Researcher: Which surface does this 65-residue minibinder cover on its target, a MarR family winged helix-turn-helix transcriptional regulator from an unclassified Pseudomonas?

Target: MKPNSQTSEHVETPQFDTDSIVENHDEQLQAKISVDPRVYDDKGRSIAWRLKDTHRLYESRGQYLLLGREVTMGHWYYLRILSEHDGLSQQELSKRVGIHPNTAVPAMDNMEKNGLVTRVRDPKDRRRFCIHLTEKGRSLRDEMTPTLKALFARSVNGIADEELDMFFGVLEKIWSNLLNEKSAGSDAWEW

Starting binder: MLTEKQKKAYRIMAKGLAKGDVKEALKKVLKEVMGVDDPEEIEDYSEFAEDVAEMAKEDLEEELK

Computed backbone of the complex, before any changes:
């Protein structure tokens, strides 16, 4: 391959010389960091990708079952939490669902517009709004629960109890490793 | 048995799948059929929308048997 040669003095640009030096340094760094391919590989099909792609299948199948209703699968997670913990603040609700508060604002707006939730100012702390399911929201939640529970049940068909136990244990360890990395690195970390 | 809203949603998704416009079809269904104006961002939205459309197409075909 011709170096982008400019074959002038710069040709010595040694694309190979300078690039070679850079490439060698990069290779030395890669040689010092060796990782199990299941945890990281250059093709992007390692554990993080598999978790993301599997979650996408839960999301899309759930969304399919909700087509024609007035909720997305994302909204559904809020309805599930509220049916167990009615009256949570929007921040508390977002935290339990695992969604950034900025993402929760449009979801709450849509669900309130569709009559599924109401926001009520806390009479004991006027800085917060408590989120409540409406009768319509609770009815939709109750109607769709058997269908969505069946989806999740089918997703583990043929998986032994001890396999599920081990899987959840591994997930908790990975989660803890990632969370502790943040905590160890910053005293000011928080959402 | 599909409701009229479900049939409308499924036809929009099936048409989107046939045209290769599944992302736009899903956004249309969310907004026009389900009342969701500002849906949450979904990573891999094209793949997500395609999954939904395939299932909707299959159900629509089953309904028409």
């Amino acid at each position: 391959m011709k170096p982008n040669s400019q074959t002038s003095e710069h040709v010595e640009t040694p694309q190979f010389d300078t690039d070679s030096i850079v490439e060698n340094h990069d290779e030395q760094l890669q040689a010092k960091i060796s990782v199990d391919p299941r945890v990281y590989d250059d093709k992007g099909r390692s554990i993080a990708w598999r978790l993301k792609d599997t979650h996408r299948l839960y999301e899309s199948r759930g969304q399919y079952l909700l087509l024609g209703r007035e909720v997305t699968m994302g909204h559904w997670y809020y309805l599930r939490i509220l049916s167990e913990h009615d009256g949570l603040s929007q921040q508390e609700l977002s935290k339990r669902v695992g969604i950034h508060p900025n993402t929760a604002v449009p979801a709450m707006d849509n669900m309130e517009k569709n009559g599924l939730v109401t926001r009520v100012r806390d009479p004991k702390d006027r800085r917060r709004f408590c989120i409540h399911l409406t009768e319509k929201g609770r009815s939709l939640r109750d109607e769709m629960t058997p269908t969505l529970k069946a989806l999740f049940a089918r997703s583990v068909n043929g998986i032994a109890d001890e396999e599920l136990d081990m899987f959840f244990g591994v997930l908790e360890k990975i989660w803890s490793n990632l969370l502790n990395e943040k905590s160890a690195g910053s005293d000011a970390w928080e959402w | 048995m599909l409701t009229e809203k479900q049939k409308k949603a499924y036809r929009i998704m099936a048409k989107g799948l046939a045209k290769g416009d599944v992302k736009e079809a899903l956004k249309k269904v969310l907004k026009e059929v389900m009342g969701v104006d500002d849906p949450e961002e979904i990573e891999d939205y094209s793949e997500f929308a395609e999954d939904v459309a395939e299932m909707a197409k299959e159900d629509l075909e089953e309904e028409l048997k």

Modeller: It covers the target helix carrying R56, S60, Q63 and Y64, the following loop from L67 to T72, and a neighboring patch around N110, K113 and N114. All structures and binding changes here are computed predictions, not observations. Each mutant is compared with the reference, the best design so far.

Researcher: What does Q6E do, in the binder's first helix?

Modeller: It ranks lower. Binder Q6 only grazes target L67, and the mutant has no reliable pose, so the contacts leave the drop unexplained.

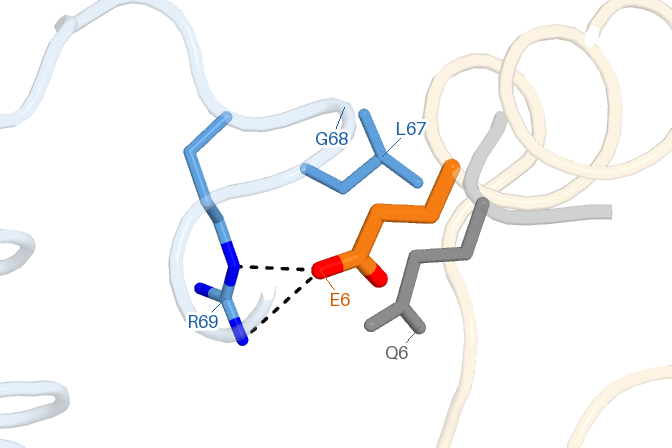
Q6E near target L67, G68 and R69, with the old side chain gray, the new one orange and target residues blue. The close-ups each come from a single predicted structure, whose polar contacts are dashed; the text follows the consensus of the predictions, so the two can differ.

Researcher: And Q6F+E40L+E47D?

Modeller: The calculation disfavors it. In the reference's third helix, E40 rests on target G74 and T103, and E47 forms a salt bridge with target R56. A shorter aspartate might reach R56 poorly, but the pose is uncertain and no edit can be singled out.

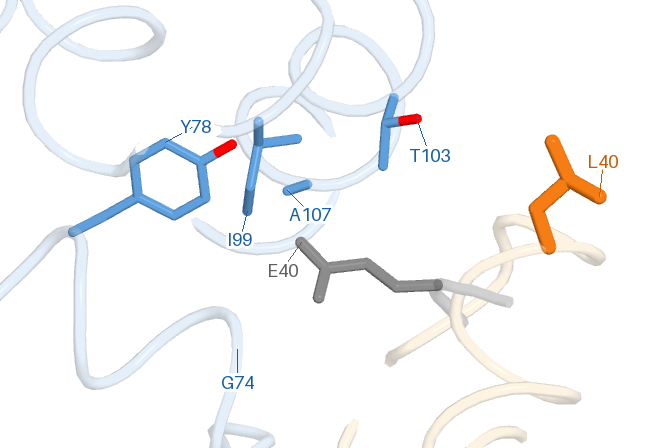
E40L laid onto the earlier pose, near target G74, T103 and A107.

Researcher: What about V33F+E47Y?

Modeller: Computed binding goes down, with no trustworthy pose. Binder V33, in the second helix, only brushes target G68. Tyrosine at 47 gives up the charge that pairs with target R56, though the bulky phenylalanine could also be responsible.

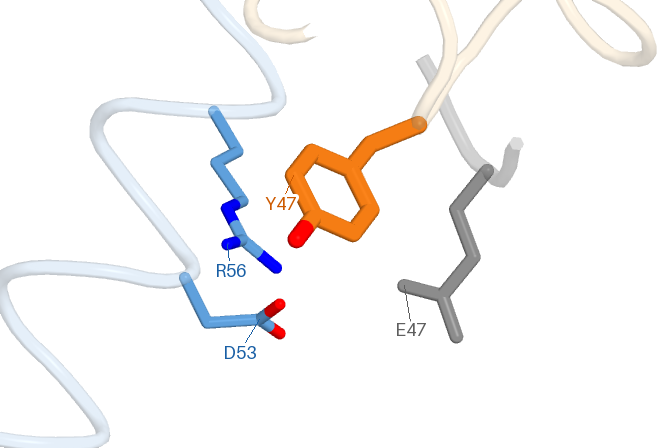
E47Y beside target D53 and R56.

Researcher: How does E47H fare alone?

Modeller: It is predicted to destabilize the complex. Histidine would ease the repulsion from target D53 but, being mostly neutral, cannot replace the salt bridge to R56. The pose is uncertain, yet all the substitutions at 47 fit a need for glutamate's charge and reach.

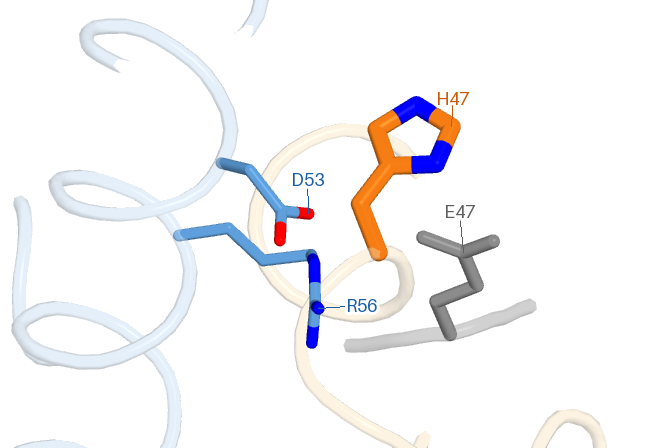
E47H laid onto the earlier pose, beside target D53 and R56.

Researcher: What happens with M13W+F48S?

Modeller: This mutant ranks lower. Binder M13 hardly meets target L67, whereas F48 lies across target R56, E59, S60 and Q63. Serine probably cannot cover that surface, but without a dependable pose the added tryptophan is a suspect too.

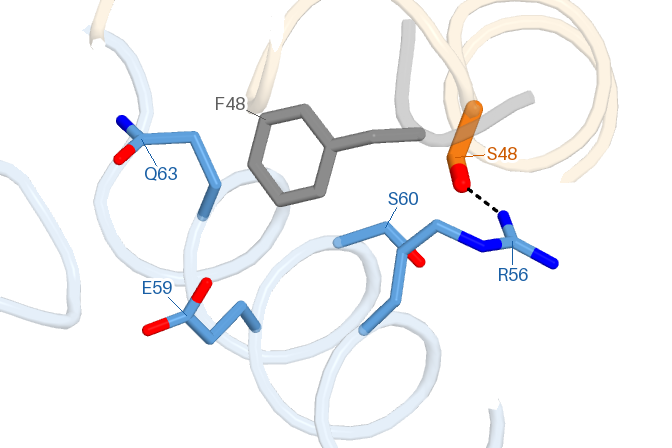
F48S against target R56, E59, S60 and Q63.

Researcher: And L26M+D44Y+V52I?

Modeller: The modelled interface improves greatly, and this becomes the reference. In the second helix, M26 reaches target L67, where L26 had no steady contact. In the third, I52 keeps valine's packing on target Q63, Y64 and L67 but leaves S60. Y44 trades a salt bridge with target K52 for glancing contact with H55, R56 and E59. Binder A9 and V29 also settle against L67, so better burial of that leucine is a plausible cause, though the edits share the credit.

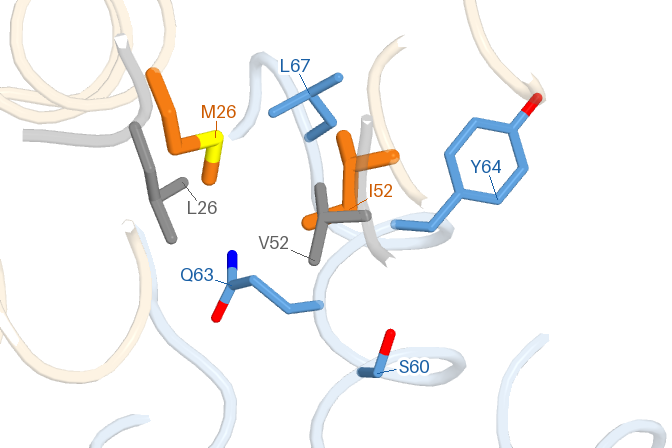
V52I and L26M with target S60, Q63, Y64 and L67.

Researcher: What does Q6E do on this reference?

Modeller: Computed binding is about unchanged, so the edit is not kept. Binder E6 turns light contact with the target loop into packing on G68 and a salt bridge with R69, while binder D37 stops packing on target K113. A new salt bridge need not bring a net gain.

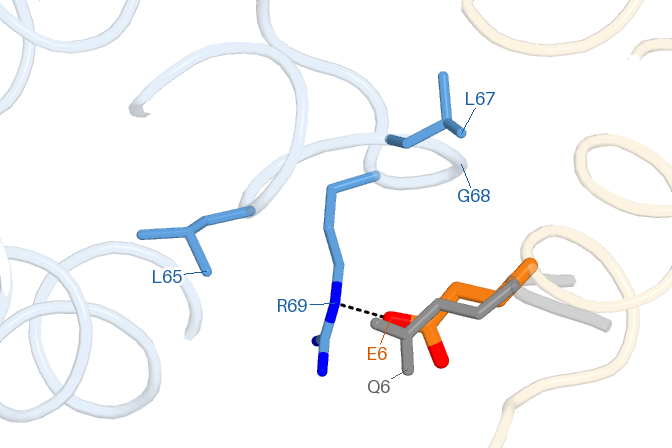
Q6E beside target L65, L67, G68 and R69.

Researcher: What about M34Q, at the end of the second helix?

Modeller: It is predicted to stabilize the complex and is carried forward. Binder M34 packed along target L67, G68 and R69. Glutamine still packs on L67 and R69, and adds hydrogen bonds to target Q63 and the backbone of L66, R69 and V71. Its amide can both donate and accept hydrogen bonds, which likely suits the loop's exposed backbone better than methionine does.

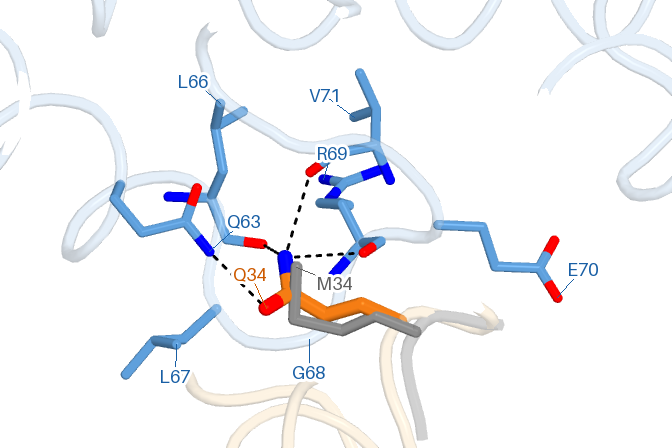
M34Q with target Q63 and the stretch from L66 to V71.

Researcher: And D59I, late in the third helix?

Modeller: It ranks about level, and the reference stays. Binder D59 hydrogen-bonds to target Y64, which isoleucine only skims. Binder Y10 gains a hydrogen bond to Y64's backbone, perhaps compensating.

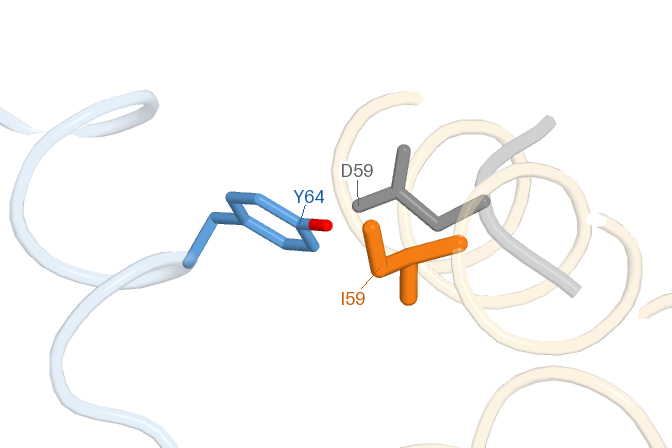
D59I next to target Y64.

Researcher: How does L30P+D37E+F48Y come out?

Modeller: The modelled interface deteriorates sharply, leaving no credible pose. Binder L30 sits lightly on target Q63 and T72, D37 bonds to target N110 and K113, and F48 covers target R56, E59 and S60. Proline may disrupt the second helix, but its effect cannot be separated from the others.

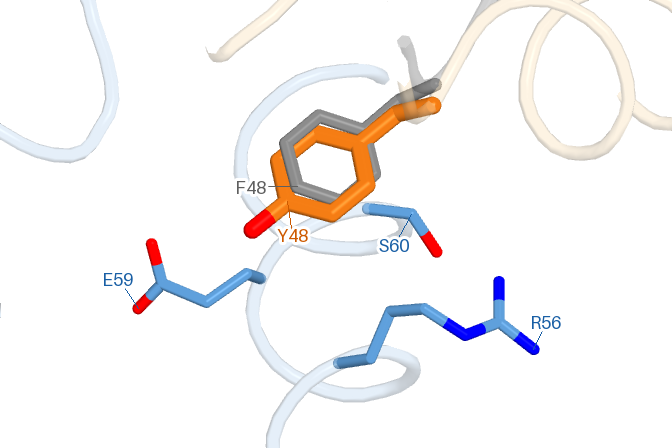
F48Y with target R56, E59 and S60.

Researcher: What about I52G?

Modeller: Computed binding goes down. Binder I52 packs against target Q63, Y64 and L67, while glycine makes only faint contact with S60, R61 and Y64. Binder M13 gains packing on Y64 and L67, but Y10 loses its packing on Y64 and Q34 its bond to Q63. The position seems to need hydrophobic bulk, and glycine may also loosen the helix.

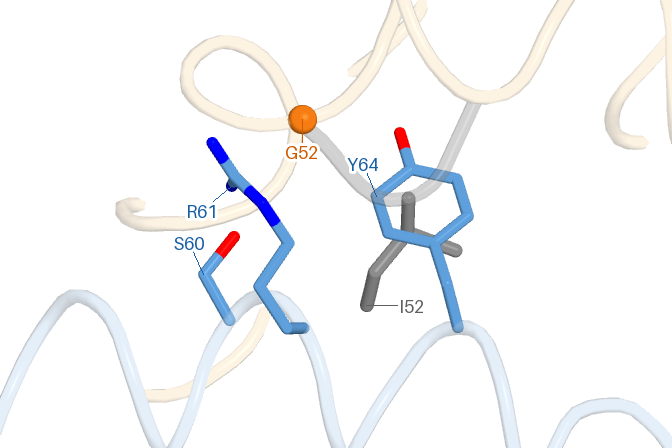
I52G near target S60, R61 and Y64, with the old binder laid onto the new pose.

Researcher: And Q6E+E41S?

Modeller: The calculation favors it, making it the new reference. Binder E6 only brushes target G68, much as Q6 did. In the third helix, serine gives up E41's hydrogen bonds and packing with target T72 and H75, and binder V36 now packs there instead. Binder Y44 also gains packing on target E59. The smaller side chain may let the binder sit closer, but E41S never appears alone, so that remains an inference.

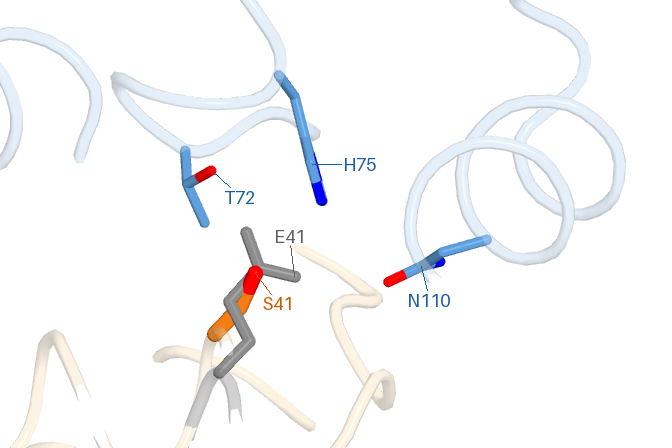
E41S near target T72, H75 and N110.

Researcher: What does G35N+F48Y do?

Modeller: It ranks lower. In the binder's loop, N35 retains glycine's backbone bonds to target N110 and N114 and adds a hydrogen bond to E70. Y48 covers the same target residues as F48. However, binder A9 leaves target L67, and Q34 loses its bond to target Q63. Either edit might shift the fit.

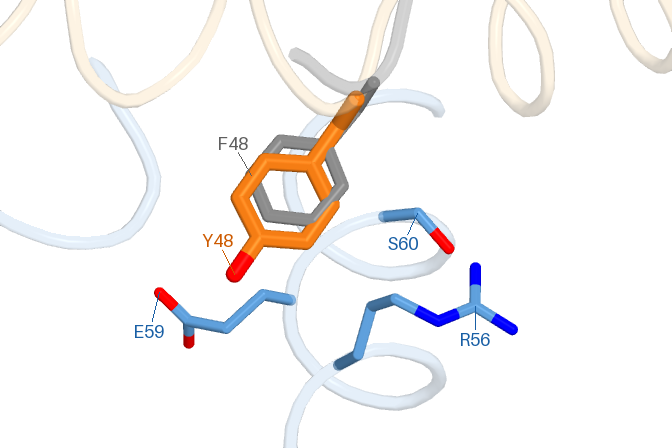
F48Y over target R56, E59 and S60.

Researcher: And V22A+G35N+F48Y?

Modeller: This is also disfavored by the calculation. Binder position 22, in the second helix, has no lasting target contact as valine or alanine. N35 and Y48 behave as before, the same losses recur, and binder K5 also leaves target G68.

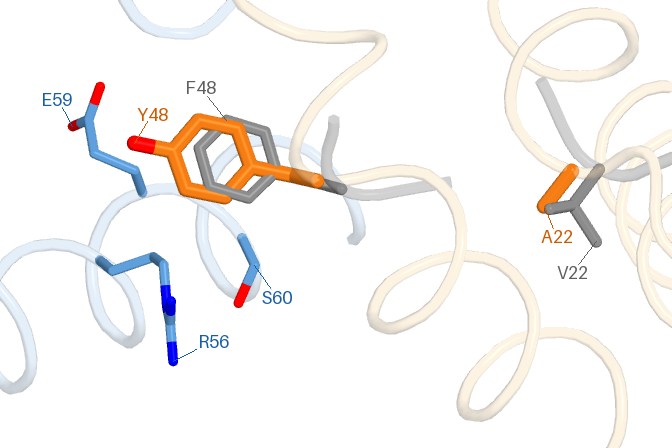
F48Y and V22A, with target R56, E59 and S60.

Researcher: What about K5R, in the first helix?

Modeller: Computed binding holds roughly steady, so the edit is not kept. Arginine preserves lysine's charge and packing on target G68, and adds a hydrogen bond to its backbone without evident benefit.

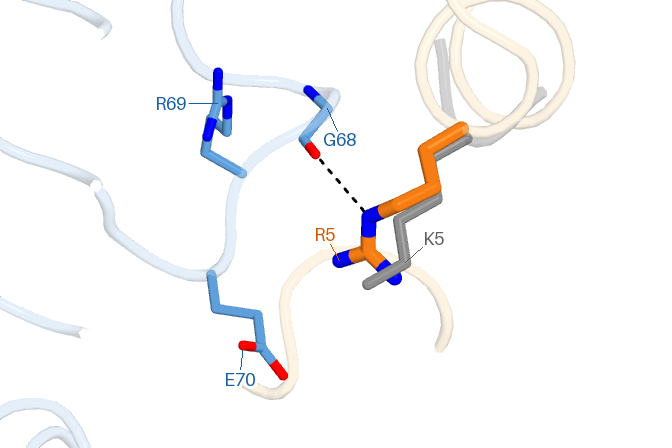
K5R beside target G68, R69 and E70.

Researcher: Which design is best overall?

Modeller: The one carrying Q6E+L26M+M34Q+E41S+D44Y+V52I. It ranks far higher than the start, and its predicted interface is confident.

Final binder: MLTEKEKKAYRIMAKGLAKGDVKEAMKKVLKEVQGVDDPESIEYYSEFAEDIAEMAKEDLEEELK

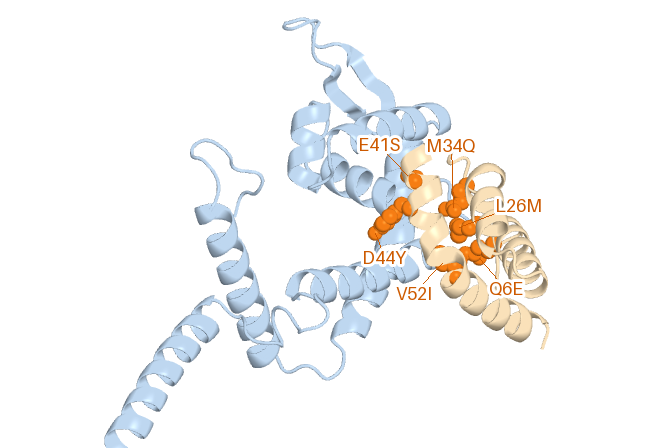
The final complex, with the target pale blue, the binder pale orange and side chains that differ from the start as orange spheres.

Researcher: So what does this target want from a binder?

Modeller: The predictions favor hydrophobic cover for target Y64 and L67, supplied by binder A9, Y10, I52 and M55, and glutamine at 34 to bond with the target loop's backbone. Along the target helix they favor glutamate at binder 47 opposite R56, with F48 packed alongside and D51 meeting S60 and R61. The binder's loop, G35 to D38, holds target H75, N110, K113 and N114. M26, Y44 and a small residue at 41 are supported only in combination.

The predictions argue against removing the side chain at binder 52 or replacing E47 and, less certainly, against proline at 30, asparagine at 35, and serine or tyrosine at 48. Extra polar contacts from binder positions 5 and 6 bring no predicted gain on their own.